The target is Prostate and testis expressed 4, a small, cysteine-rich protein from Euarchontoglires. The sequence used here may be only one domain of it.

Target sequence: IRKMNTLLLVSFSLLYLKEVMGLKCNTCIYTEGWKCMAGRGTCIAKENELCSTTAYFRGDKHMYSTHMCKYKCREEESSKRGLLRVTLCCDRNFCNVF

The site is a face of β-strands and the loops around them. The target's strands contribute T53, A55, F57, H62, S65, E77, L84, V86, L88, C89 and C90, and its loops contribute G33, W34, G59, D60, E75, R92, C95, N96, V97 and F98. Much of this surface is aromatic or aliphatic, with a few charged side chains among the nonpolar ones.

The binder is a helical minibinder of 87 residues, starting from this sequence: GEEEELEELAEELMRLMFKIVFKVLSGDPEEAKKLFNEFLEKHDVEAVRRLARRFLRKLLSGPLSKEEIKELMDEFIKELKEILKEQ

Predicted complex (target, then binder):
């Protein structure tokens, strides 16, 4: 019983820390060949932010991606600097991979 | 021409498949299935549908490394272009 109460307290403390820290996302300024080449790290999403990957394509070839906590992240396709851009969003810890 | 239309279709399908892979890996399999059904509705060529189902089965069959996923997507695009040329 005392051992069970200790486990419950530790579990609640861990849950509280997770809640206070918020949604954690990957960051990377520039990926190439599916590896982060610069700015590898982590961010904690602020209010109205989600984890995001933005991938850039030339034709059917993936060129590079960026990963970040993104304000008002919306999934979309658009053109930027002659590349097709695909923005993707997710809301689980470290979900913005690939 | 027809070759340009084929290239544009392959480009669109590559981006759609990239989205499907992302949703699977990010833990949203229901959205991945929704995107997959959109793929199937855009293309009523049975060979394309069979290719797409095989691709999804391989993707869902277990955790794949980044290298394995890249190889699978490259294979998908190559086979897709071959099928579409036959149409």
């Amino acid at each position: 019983i005392r051992k069970m109460n200790t486990l419950l307290l530790v579990s609640f403390s861990l849950l509280y820390l997770k809640e206070v820290m918020g949604l954690k996302c990957n960051t990377c300024i520039y990926t190439e060949g599916w590896k982060c080449m610069a700015g590898r790290g982590t961010c904690i999403a602020k209010e109205n932010e989600l984890c995001s990957t933005t991938a850039y394509f030339r034709g059917d070839k993936h060129m590079y991606s960026t990963h970040m906590c993104k304000y008002k992240c919306r999934e979309e396709e658009s053109s930027k600097r002659g590349l097709l851009r695909v923005t993707l969003c997710c809301d689980r810890n470290f979900c913005n991979v690939f | 021409g027809e070759e340009e239309e084929l290239e544009e279709l392959a480009e669109e399908l590559m981006r759609l498949m990239f989205k499907i892979v992302f949703k699977v890996l990010s833990g949203d399999p229901e959205e991945a299935k929704k995107l997959f059904n959109e793929f199937l509705e855009k293309h009523d060529v049975e060979a394309v549908r069979r290719l797409a189902r095989r691709f999804l089965r391989k993707l869902l069959s277990g955790p794949l490394s980044k290298e394995e996923i890249k190889e699978l997507m490259d294979e998908f695009i190559k086979e897709l272009k071959e099928i579409l040329k036959e149409q």

Helix 1 of the binder lies across the strands, while helix 4 meets the target's W34, F98 and D60. None of these binders has been made or assayed, so every structure and every effect on binding is a prediction. Each design is built on the template, meaning the best sequence so far, and is compared with it.

The first design combines L25→N in helix 1 with K70→F in helix 4, and it comes out ahead in the prediction. The binder's K70 touches only the target's W34, whereas F70 reaches G33, W34, H62 and F98. A phenyl ring plausibly suits this aromatic cluster better than a flexible, charged lysine. At binder position 25, leucine contacts the target's V97 and F98, and asparagine keeps only V97. Elsewhere, the binder's F18, F22 and E67 pick up the target's T53, C89 and W34, respectively. The new ring is an appealing explanation, but neither substitution is tested alone. Both enter the template.

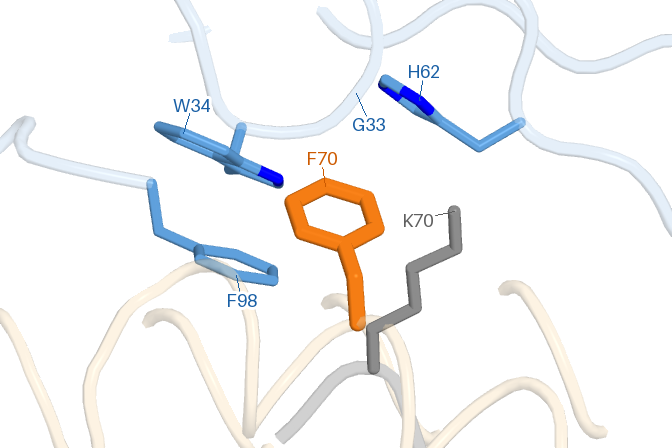
Close-up of K70→F, with the old side chain in gray, the new one in orange and the target's G33, W34, H62 and F98 in blue. Dashes in these pictures mark polar contacts in a single prediction; some don't hold up in repeat predictions, and the text doesn't count them.

With E67→P and F70→G, both in helix 4, the modelled interaction gets much weaker. The binder's E67 rests against the target's W34, while proline makes no lasting contact. Glycine at position 70 only grazes W34 and gives up the rest of the cluster. The binder's F18 and M73 gain contact with W34, but F18 loses the target's T53 and H62, and the binder's R15 loses V86. Proline and glycine both tend to destabilize helices, so the cost could lie in the fold as well as in the missing ring, and it cannot be divided between them. The template keeps E67 and F70.

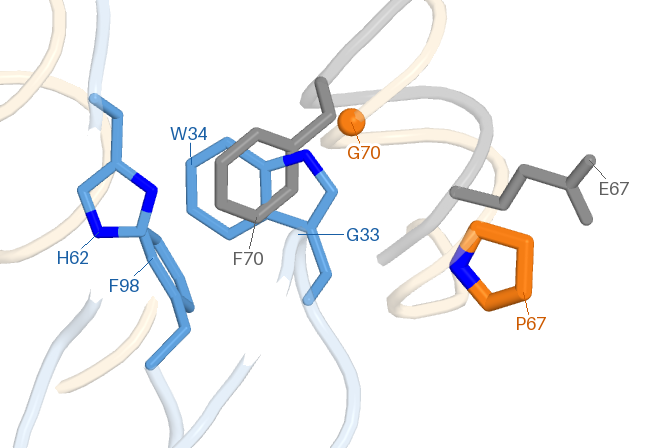
Close-up of F70→G and E67→P, with the target's G33, W34, H62 and F98.

R15→V, in helix 1, underperforms in silico. The template's arginine does two jobs: its long side chain lies against the target's F57, L84 and V86, and its charged tip forms a salt bridge with E77. Valine retains only F57. Other contacts go too, including a hydrogen bond from the binder's K66 to the backbone of the target's V97. A short nonpolar side chain apparently cannot replace both the reach and the charge, and R15 stays.

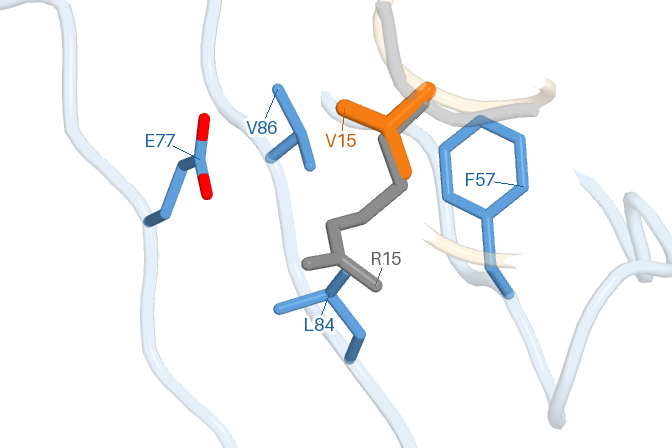
Close-up of R15→V, with the target's F57, E77, L84 and V86.

The design with L35→I, in helix 2, is more likely to bind, by the model. Neither leucine nor isoleucine makes steady contact with the target here. The only changes at the interface are losses, between the binder's E11 and the target's D60 and between the binder's K19 and the target's V86. The contacts therefore do not explain the gain, though the altered branching might adjust how the binder's helices fit together. I35 is carried forward.

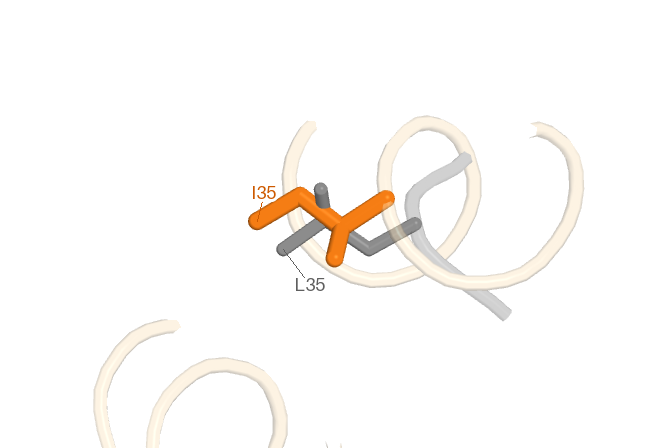
Close-up of L35→I, with no target residue near enough to be drawn.

Near the start of helix 1, L6→V outperforms the template in silico. This position has no lasting contact with the target before or after the substitution, and the rest of the interface is unchanged. The smaller side chain may act through the binder's own structure, but the contacts offer no reason for the result. V6 joins the template.

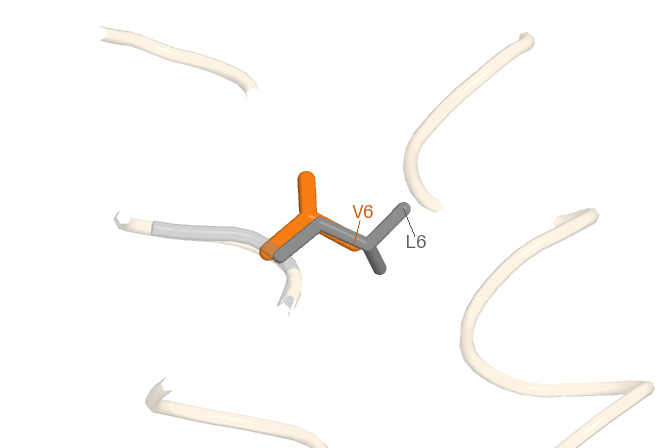
Close-up of L6→V, which has no target residue close enough to show.

Further along helix 1, E11→H comes out behind in the prediction. Glutamate and histidine both sit against the target's G59 and D60, and the binder's K19 even gains contacts with the target's E77 and V86. Removing a negative charge beside an aspartate might seem helpful, so the contacts leave this result unexplained. One possibility is that histidine supports the helix less well than glutamate. The template retains E11.

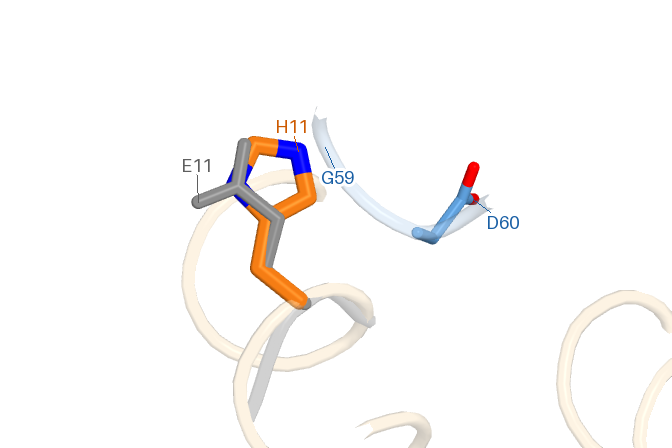
Close-up of E11→H, with the target's G59 and D60.

S26→A, at the end of helix 1, leaves the modelled interaction about as strong as before. Alanine nestles against the target's C90 and C95 just as serine does. This suggests that the hydroxyl group contributes little and that either small side chain fits the space. With no gain, S26 remains in the template.

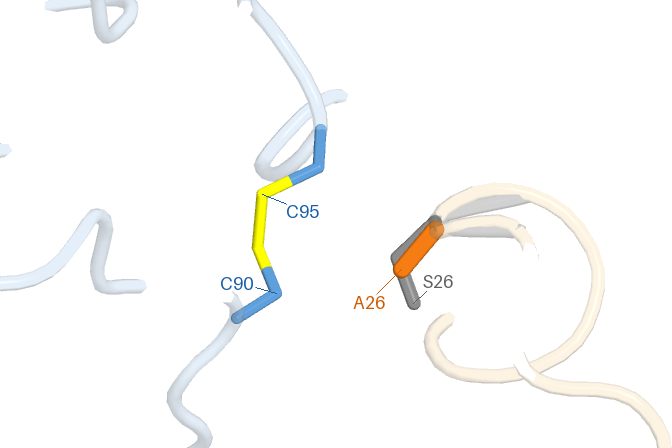
Close-up of S26→A, with the target's C90 and C95.

R15→N makes the binder much less likely to bind, by the model. In the current template, R15 pairs with the target's E77 and leans on L84. The asparagine design cannot be placed on the target with confidence, so its contacts cannot be read. Asparagine is short and neutral like valine, but it also offers little nonpolar surface for this hydrophobic patch, which may be why it fares worse. It is not adopted.

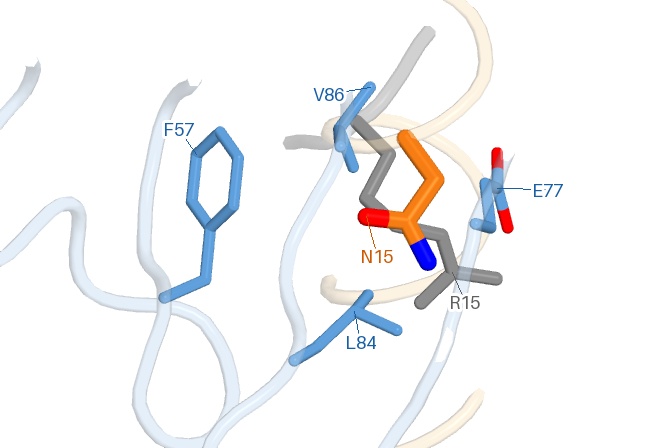
Close-up of R15→N, with the variant laid onto the template's pose beside the target's F57, E77, L84 and V86.

In helix 4, E67→Q comes out about level in the prediction. Glutamine has nearly the same size and shape as glutamate and keeps the contact with the target's W34. The negative charge thus seems dispensable. This also hints that the earlier design with P67 and G70 suffers from something other than the loss of that charge. The template is unchanged.

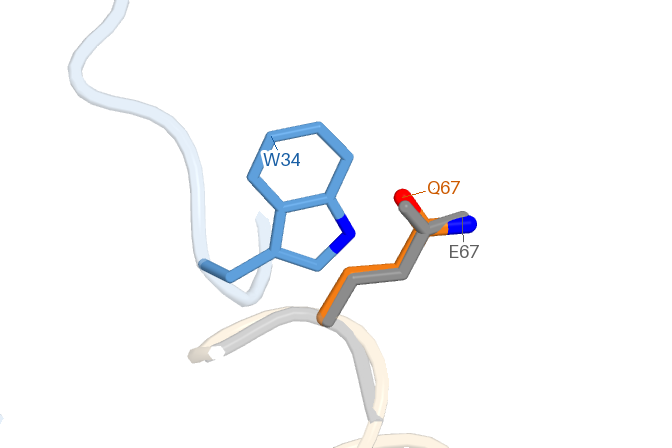
Close-up of E67→Q, with the target's W34.

K19→G, in helix 1, underperforms by a wide margin in silico. The binder's K19 forms a salt bridge with the target's E77, the partner it shares with R15, and its hydrocarbon stem touches L88. With glycine, no reliable binding pose emerges. The substitution removes the charge and the stem while adding flexibility within the main binding helix, and any of these could contribute. K19 is kept.

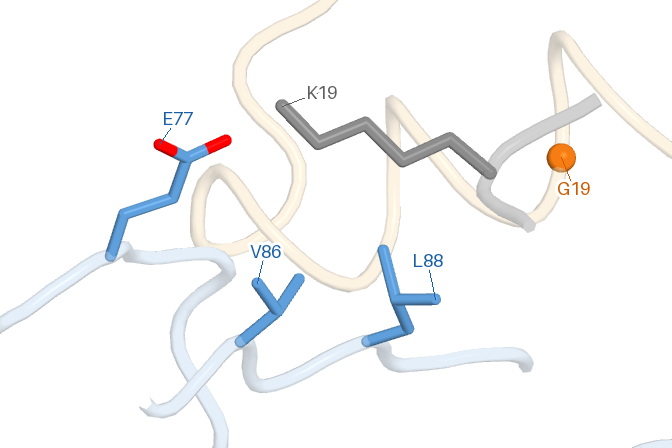
Close-up of K19→G, with the variant superposed on the template's pose near the target's E77, V86 and L88.

The modelled interaction weakens sharply with S26→Y. Like serine, tyrosine touches the target's C90 and C95, so the contacts alone do not account for the drop. Since alanine is tolerated, size is the likely cause: the helix end lies close to these cysteines, and a ring may be hard to accommodate while gaining no new partner. The template keeps its serine.

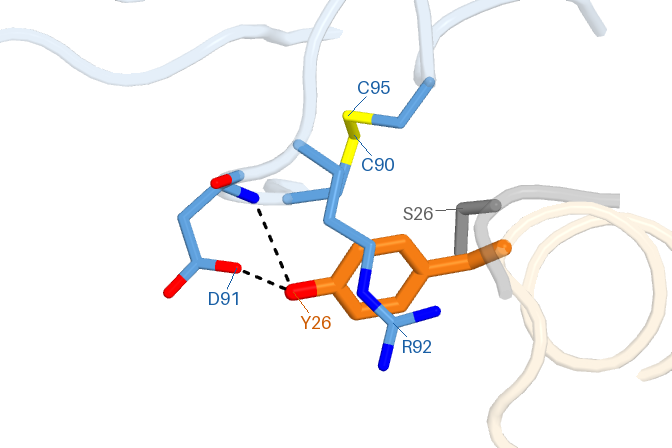
Close-up of S26→Y, with the target's C90, D91, R92 and C95.

At the same position, S26→W comes out far behind in the prediction. Tryptophan keeps the target's C95 but loses C90, and a backbone hydrogen bond forms with the target's R92. Over in helix 4, the binder's K66 loses its hydrogen bond to the backbone of the target's V97. Together with the tyrosine result, this suggests that bulk here disturbs how the binder sits, at a cost the new hydrogen bond does not repay. Tryptophan is not carried forward.

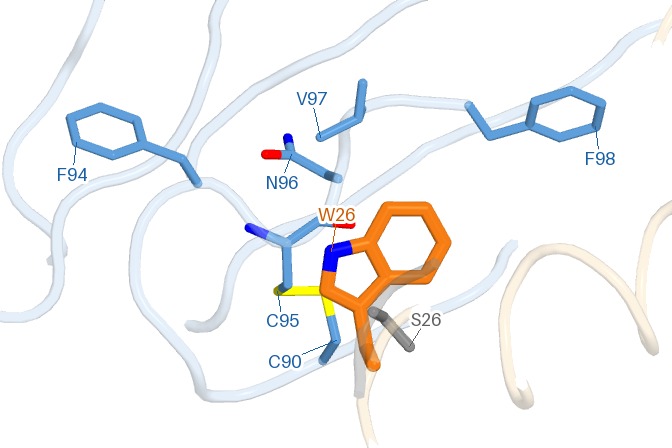
Close-up of S26→W, with the target's C90, F94, C95, N96, V97 and F98.

By the model, the design with F18→M in helix 1 is far less likely to bind. The template's F18 sits at the center of the interface, surrounded by the target's T53, A55, F57, H62, L88 and F98. The methionine design yields no trustworthy pose. Methionine is also hydrophobic, but it is slender and flexible, so this pocket probably depends on the broad, rigid shape of a ring. F18 stays.

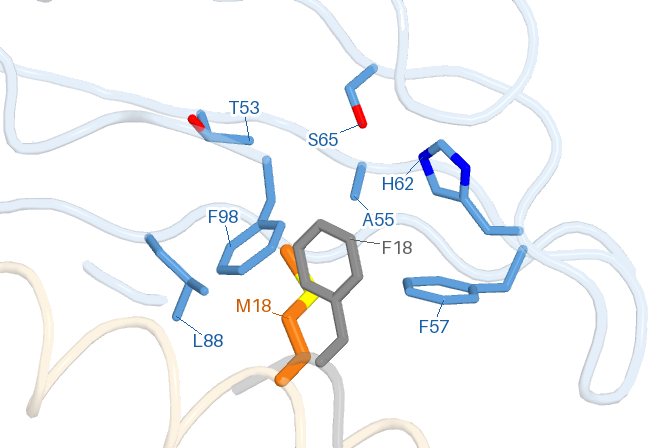
Close-up of F18→M, with the target's T53, A55, F57, H62, S65, L88 and F98.

Pairing M14→F in helix 1 with D28→S in the following loop gives a much weaker modelled interaction. Phenylalanine meets the same target residues as methionine, F57 and D60, and neither side chain at position 28 makes steady contact. The binder's K19 gains a contact with the target's E77, but the binder's A10 loses D60, and its F18 loses T53 and H62. A stiffer ring one turn away may nudge F18 within its pocket, or the loop may miss an aspartate that steadies it. The two effects cannot be separated, and neither substitution is kept.

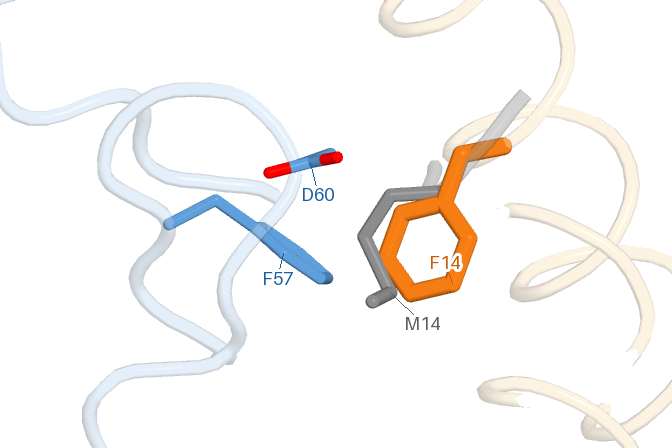
Close-up of M14→F, with the target's F57 and D60.

K23→Q, in helix 1, comes out behind in the prediction. The lysine's salt bridge with the target's E75 becomes a hydrogen bond from a neutral glutamine. The binder's E31 also now lies close to E75, putting two negative charges together. A positive charge at position 23 probably both attracts E75 and offsets that repulsion, and the template keeps K23.

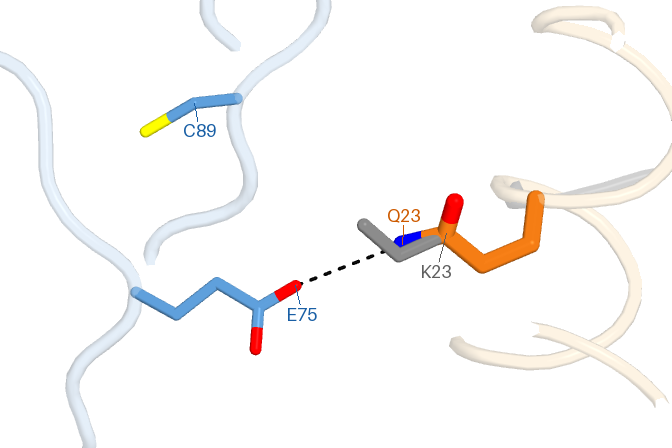
Close-up of K23→Q, with the target's E75 and C89.

R15→K together with S26→T underperforms badly in silico. Lysine preserves the salt bridge with the target's E77 and the contact with L84, and it also touches V86. Threonine keeps the target's C90 and C95 and adds a backbone hydrogen bond to R92. Both look conservative locally, yet the binder's F18 loses the target's H62 and the binder's F22 loses N96. Threonine's extra methyl group may crowd a tight spot, or lysine may be a poor stand-in for arginine's broad charged tip. Neither is tested alone, so the cause stays open and both are dropped.

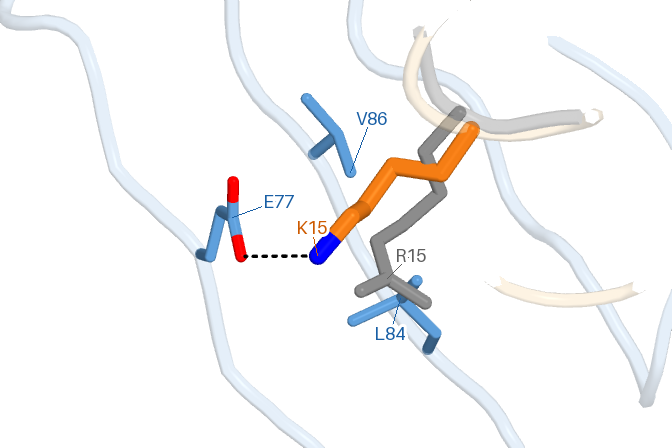
Close-up of R15→K, with the target's E77, L84 and V86.

The best design overall carries L6→V, L25→N, L35→I and K70→F. It comes out far ahead of the starting design in the prediction, and its interface is modelled with confidence.

Final sequence: GEEEEVEELAEELMRLMFKIVFKVNSGDPEEAKKIFNEFLEKHDVEAVRRLARRFLRKLLSGPLSKEEIFELMDEFIKELKEILKEQ

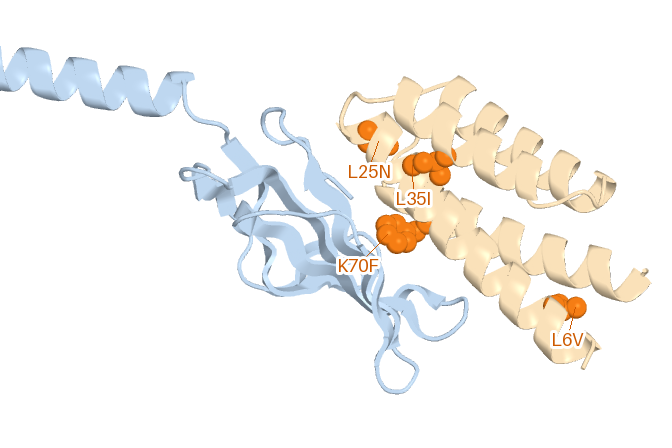
The whole final complex, with the target in pale blue, the binder in pale orange and the side chains that differ from the start as orange spheres.

For this target, the predictions favor an aromatic core with positive charges beside it. The binder's F18 fills the central pocket and appears to need its ring. The binder's V21, F22 and I69 extend the nonpolar surface, although none is varied here. F70 covers the target's W34, H62 and F98, with the caveat that it is only ever changed alongside another residue. On the acidic side, the predictions favor the binder's R15 and K19 opposite the target's E77, and its K23 opposite E75. Binder position 26 calls for serine or alanine against the target's C90 and C95, position 67 accepts glutamate or glutamine, and position 11 prefers glutamate to histidine. Away from the interface, V6 and I35 improve predicted binding for reasons the contacts do not reveal.

The predictions argue against short or neutral side chains at binder positions 15, 19 and 23, large rings at 26, and a flexible chain in place of the ring at 18. They also suggest caution with glycine or proline inside the binding helices, and with assuming that a substitution is harmless because it keeps its own contacts.